User: What surface of the target does this binder cover?
The target is the Inhibitor I9 domain of Arabidopsis thaliana subtilisin-like protease SBT3.18: VYVVYLGANRLKNAALASSHHLHLLSKVFTSKDDAEQSMLYSYNNGFLGFSAKLNSTQAASLAKLNQVITVFKSKSLKLH
The starting design is a 94-residue minibinder: MSKKEEKELMEIAIYQNEKRISRLENMLRNQADLMSKKARKFLKAIEQYRRDKAAGKYKTNQDKMEALDKIAKMRKEVLKELEERGYYELVAAQ

Computed backbone of the complex, before any changes:
């Protein structure tokens, strides 16, 4: 699982944040459905970003986008 | 998301950004031919961030993140400039 950090900004509309995150994800998937299924969580309060199931190639591609501040692999997502 | 998970994500983002910023800083200081107006501005911003951090200016993780975001954007601009100048391998290593 990777976390894509977009910045410390807040978006007032969570639906707009989620839509934007899906748009970015779609850039590294061949189908929108696969992109939607890869998204795990969307963050929009003090930490703007999202988590997704990505391979390292997809993560590297996202990291090159101007909107993306950093991408990091999360070891702390303990979903049991 | 829990407040604990949010705090952890913020701390990781701060760490990763500080690490990447420092890596580019070290490269620029060791290779004079890479220097440019954008690179000098980036280096000055890092120095100011370190002074402010040492002086206790940043009270929350949010404060640090906001300051680092500005420097991280400068980092991306410097890397773009280096790539345009043909330094592909150095940029890829960042």
């Amino acid at each position: 699982v990777y976390v894509v950090y977009l910045g410390a900004n807040r978006l007032k509309n969570a639906a707009l944040a989620s839509s934007h995150h899906l748009h970015l994800l779609s850039k590294v998937f061949t189908s929108k459905d696969d992109a939607e299924q890869s998204m795990l969580y969307s963050y929009n309060n003090g930490f703007l970003g999202f988590s997704a199931k990505l391979n390292s190639t997809q993560a590297a591609s996202l990291a090159k986008l101007n909107q993306v501040i950093t991408v990091f692999k999360s070891k702390s997502l303990k979903l049991h | 998301m829990s407040k604990k998970e949010e705090k952890e994500l913020m701390e990781i983002a701060i760490y990763q950004n500080e690490k990447r910023i420092s890596r580019l800083e070290n490269m620029l200081r060791n290779q004079a031919d890479l220097m440019s107006k954008k690179a000098r501005k980036f280096l000055k911003a890092i120095e100011q961030y370190r002074r402010d951090k040492a002086a206790g200016k940043y009270k929350t993780n949010q404060d640090k993140m906001e300051a680092l975001d500005k420097i991280a954007k400068m980092r991306k601009e410097v890397l773009k400039e280096l790539e345009e100048r043909g330094y592909y391998e150095l940029v890829a290593a960042q």

Model: Its first and third helices cover the target's strands, including aromatic Y5, F47 and F72, and reach the neighbouring loops. Nothing here comes from an assay: structures and effects on binding are all model predictions.

User: What does I12M do in the binder?

Model: Predicted binding is slightly improved, and this variant becomes the baseline. In the first helix, both isoleucine and methionine rest against target F72. The flexible methionine may fit the ring a little better.

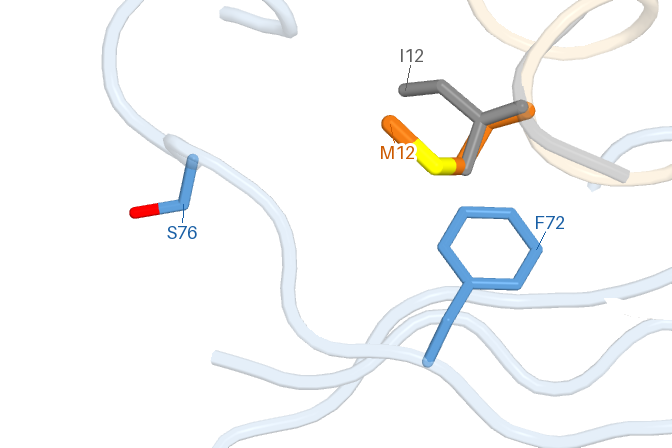
I12M beside target F72 and S76, with the old side chain gray, the new one orange and target residues blue. In every panel, a dashed line is a polar contact in that particular model; a bond that most other predictions lack is treated as absent in the text.

User: What about E6L with R20K?

Model: The pair is expected to enhance affinity slightly, and both first-helix changes are kept. Binder L6 grazes target N45, as the glutamate does, and also F47. Binder K20 hydrogen-bonds to target T70, which R20 only brushes in the baseline, although it makes that bond in the starting model. Either change could be responsible.

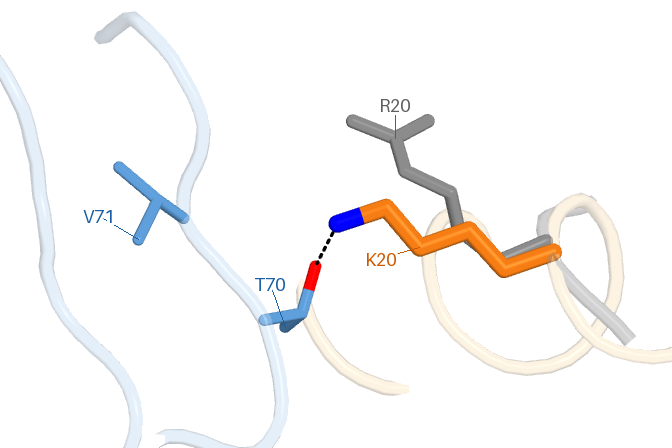
R20K with target T70 and V71.

User: And A13I, N17L, I46V and Q62L together?

Model: Predicted binding is improved, and all four join the baseline. In the first helix, A13 touches only target Y5, whereas I13 spans Y5, F47 and F72. Binder L17 settles against target Y5 and T70, which asparagine hardly reaches. In the third helix, position 62 moves from target G46 to A8 and R10, while binder position 46 stays off the interface. Fuller hydrophobic coverage of the aromatic rings is a plausible reason, but no change is isolated.

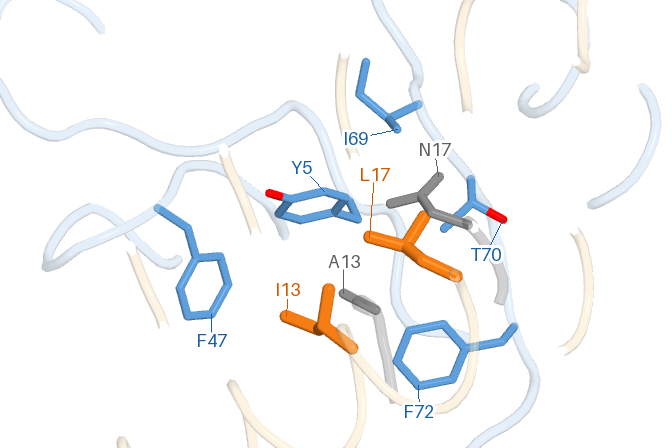
A13I and N17L among target Y5, F47, I69, T70 and F72.

User: How do Q31N and E66K fare?

Model: They are predicted to be neutral, so the baseline stands. Binder E66, in the third helix, forms a salt bridge with target R10. Lysine, positive like R10, gives that up and merely skims target A8, and binder D63 loses its bridge to R10 too. These charge pairs appear dispensable. Loop position 31 makes no lasting contact.

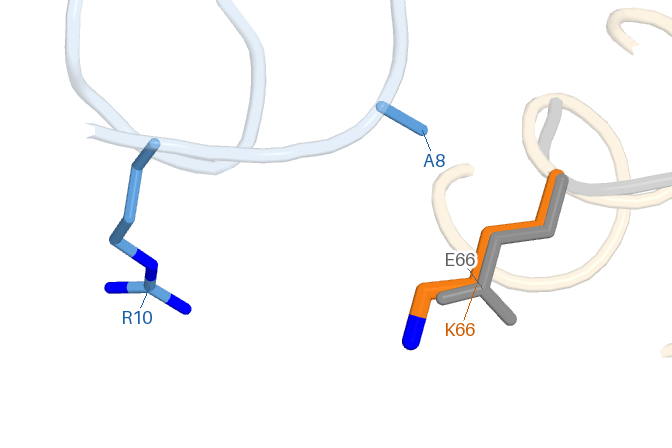
E66K near target A8 and R10.

User: What happens with K19S, K41A, K73R and L82M?

Model: Predicted binding is essentially unchanged, and none is kept. Binder R73 lies against target I69 just as lysine does, both offering a long aliphatic stem. The other three positions have no stable target contact before or after.

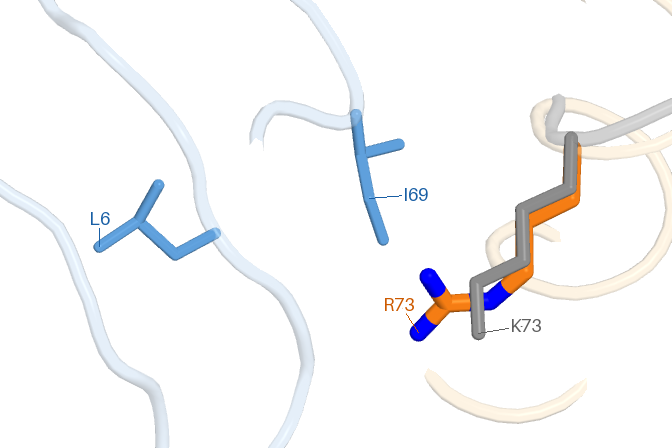
K73R with target L6 and I69.

User: What about M65F with K76V?

Model: This third-helix pair is predicted to be strongly deleterious and is dropped. Binder K76 hydrogen-bonds to the backbone of target A63, L65 and V68; valine cannot, and leans on target I69 instead. Binder F65 retains methionine's contacts with target Y5 and F47 and adds A8, but binder L6 and M10 come away from F47. This variant alone cannot apportion the loss.

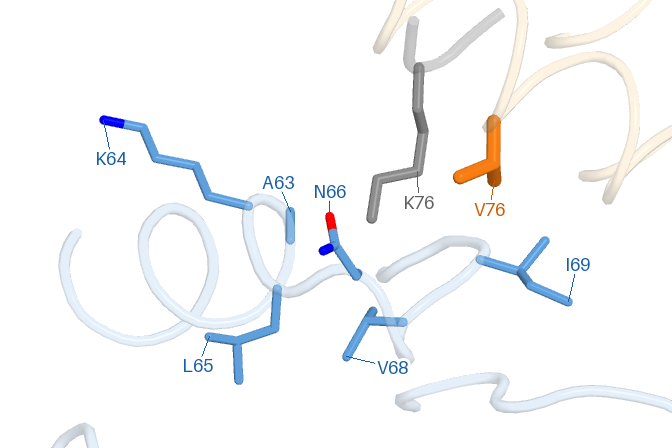
K76V beside target A63, K64, L65, N66, V68 and I69.

User: And Q16W with M65L?

Model: Predicted binding is about the same, leaving the baseline in place. Binder W16 meets target F72, as glutamine already does. Binder L65 only brushes target Y5, A8 and F47, sitting more loosely than methionine. Both changes may be tolerated, or their effects may cancel.

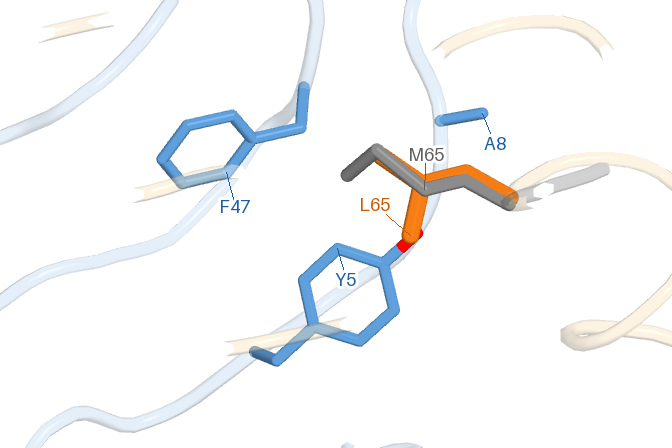
M65L with target Y5, A8 and F47.

User: What do L6M, K20L, D69I and E83Y do?

Model: They are expected to reduce affinity greatly and are not kept. Binder D69, in the third helix, hydrogen-bonds to target Y5 and the A8 backbone. Isoleucine touches Y5, G7 and A8 but may leave their polar groups without a partner. Binder L20 gives up the bonds to target T70 and V71, Y83 loses a salt bridge with target K64, and M6 stays on target F47. The lost polar contacts probably matter, though their shares are unknown.

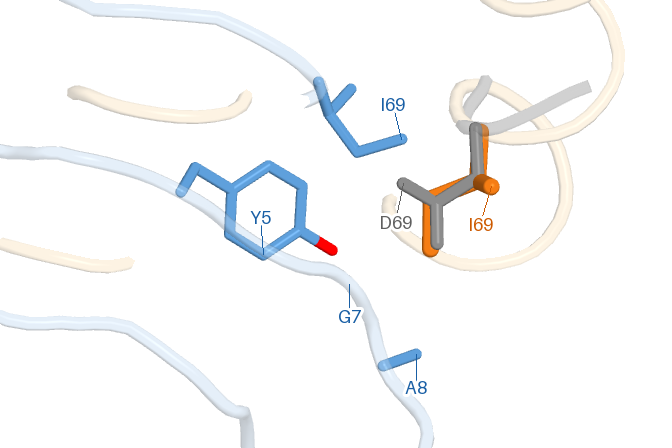
D69I among target Y5, G7, A8 and I69.

User: How about K20V with M65V?

Model: The variant is predicted to be neutral, and the baseline holds. Binder V20 cannot hydrogen-bond to target T70 or V71, and the short V65 touches target A8 rather than Y5 and F47. This suggests that losing K20's bonds does not by itself explain the previous result.

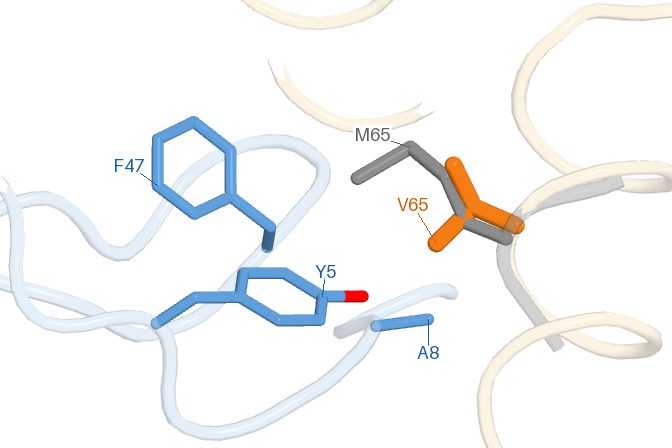
M65V near target Y5, A8 and F47.

User: What comes of I13F, Q31N, Y88F and Q94N?

Model: Predicted binding is reduced, so they are set aside. Only position 13 contacts the target, where phenylalanine keeps Y5, F47 and F72 and adds V3. Binder K20 also loses its bond to target T70. The rigid ring may fit less well than isoleucine, although the distant changes could contribute.

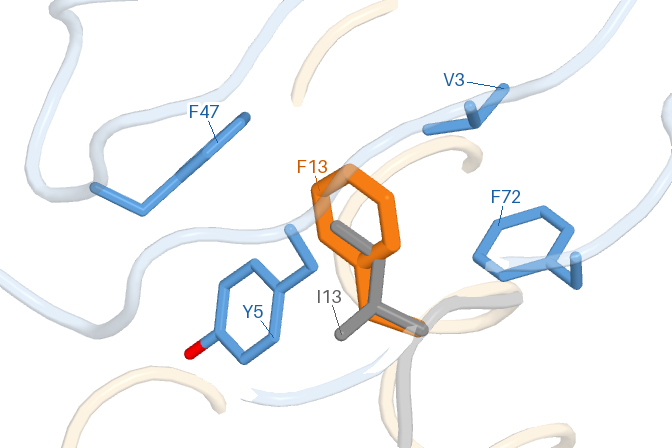
I13F among target V3, Y5, F47 and F72.

User: And M1H alone?

Model: It leaves predicted binding about unchanged and is not adopted. At the binder's N-terminus, either residue lies against target Y41 and Y43. Histidine adds a hydrogen bond to Y43 without evident benefit, perhaps because water competes for it.

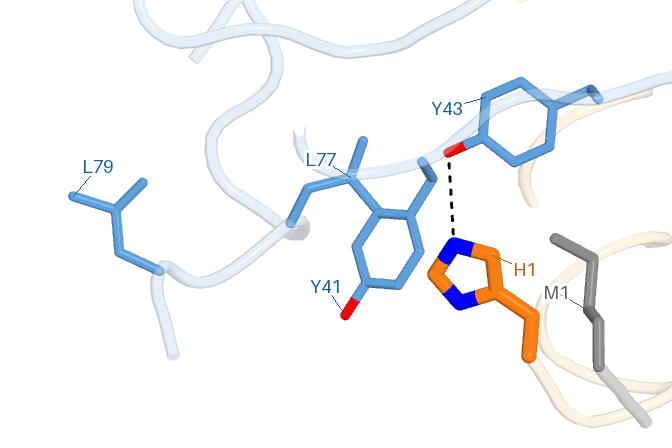
M1H with target Y41, Y43, L77 and L79.

User: What about L62Q with M65W?

Model: Predicted binding is sharply reduced, and neither is kept. Binder Q62 loses leucine's contacts with target A8 and R10. Binder W65 touches target Y5, G46 and F47 and hydrogen-bonds to Y5, yet binder L6 and M10 leave F47, and L17 leaves target T70. Tryptophan's bulk may displace the first helix, but its effect cannot be separated from that of L62Q.

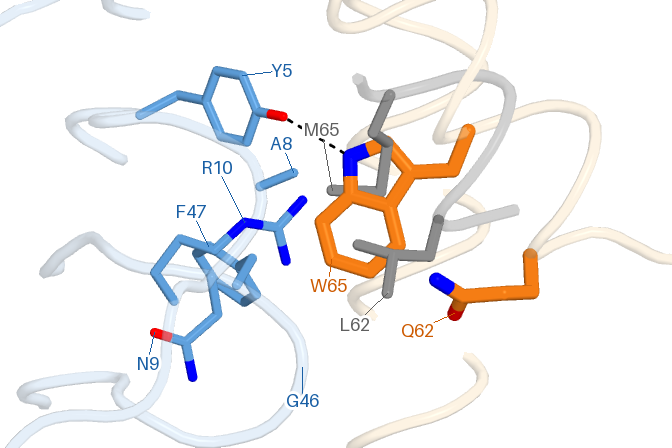
M65W and L62Q beside target Y5, A8, N9, R10, G46 and F47.

User: How does M12V compare?

Model: It is predicted to be neutral, so methionine stays. Valine still reaches target F72, suggesting that several aliphatic side chains serve here with little difference.

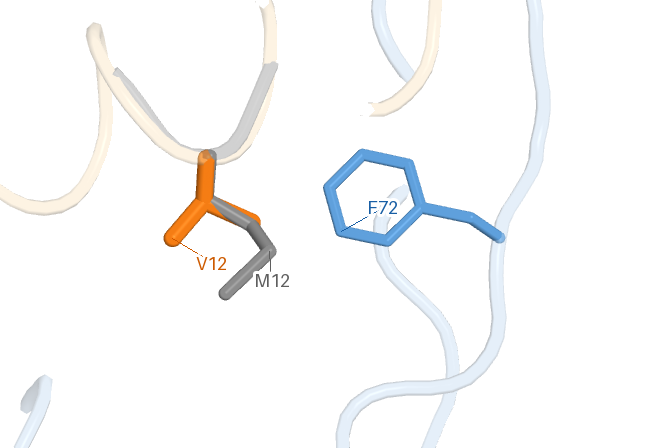
M12V next to target F72.

User: And M65F with K76S?

Model: Affinity is expected to stay about level, and the baseline remains. Binder F65 adds target A8 and G46 to methionine's Y5 and F47, while S76 loses lysine's backbone bonds and has no stable contact. Those bonds therefore seem dispensable. Since the M65F and K76V variant differs only at position 76, its penalty points to valine, at least alongside F65. Valine's branched shape may suit the helix or target I69 poorly.

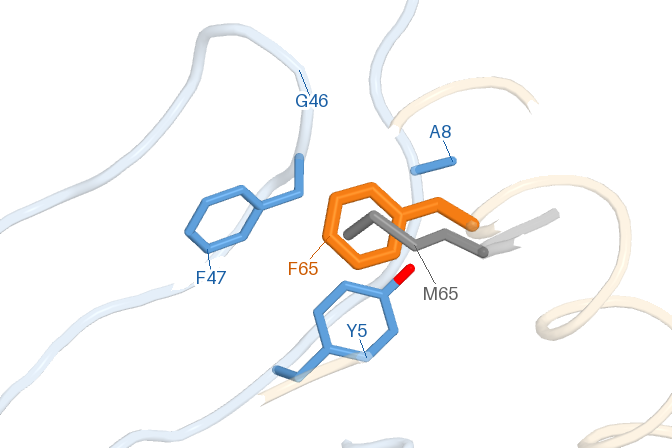
M65F with target Y5, A8, G46 and F47.

User: Which design is best overall?

Model: The one carrying E6L, I12M, A13I, N17L, R20K, I46V and Q62L, whose predicted binding is greatly improved over the start.
Its sequence is: MSKKELKELMEMIIYQLEKKISRLENMLRNQADLMSKKARKFLKAVEQYRRDKAAGKYKTNLDKMEALDKIAKMRKEVLKELEERGYYELVAAQ

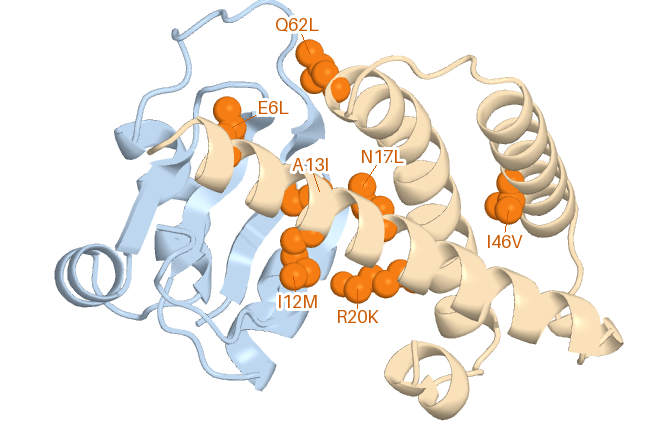
The final complex, with the target pale blue, the binder pale orange and side chains that differ from the start as orange spheres.

User: What does this target want from a binder?

Model: The predictions favor aliphatic side chains over target Y5, F47 and F72, supplied by binder L6, L9, M10, M12, I13, L17 and M65, with L62 against target A8 and R10. They also favor keeping binder D69 as a hydrogen-bond partner for target Y5 and A8, and possibly E83 opposite target K64, though neither is changed alone.

Binder positions 1, 16, 20, 65, 66 and 73 tolerate some substitutions. The changes to be wary of, all seen only in combinations, are phenylalanine at 13, tryptophan at 65 with glutamine at 62, isoleucine at 69 and valine at 76.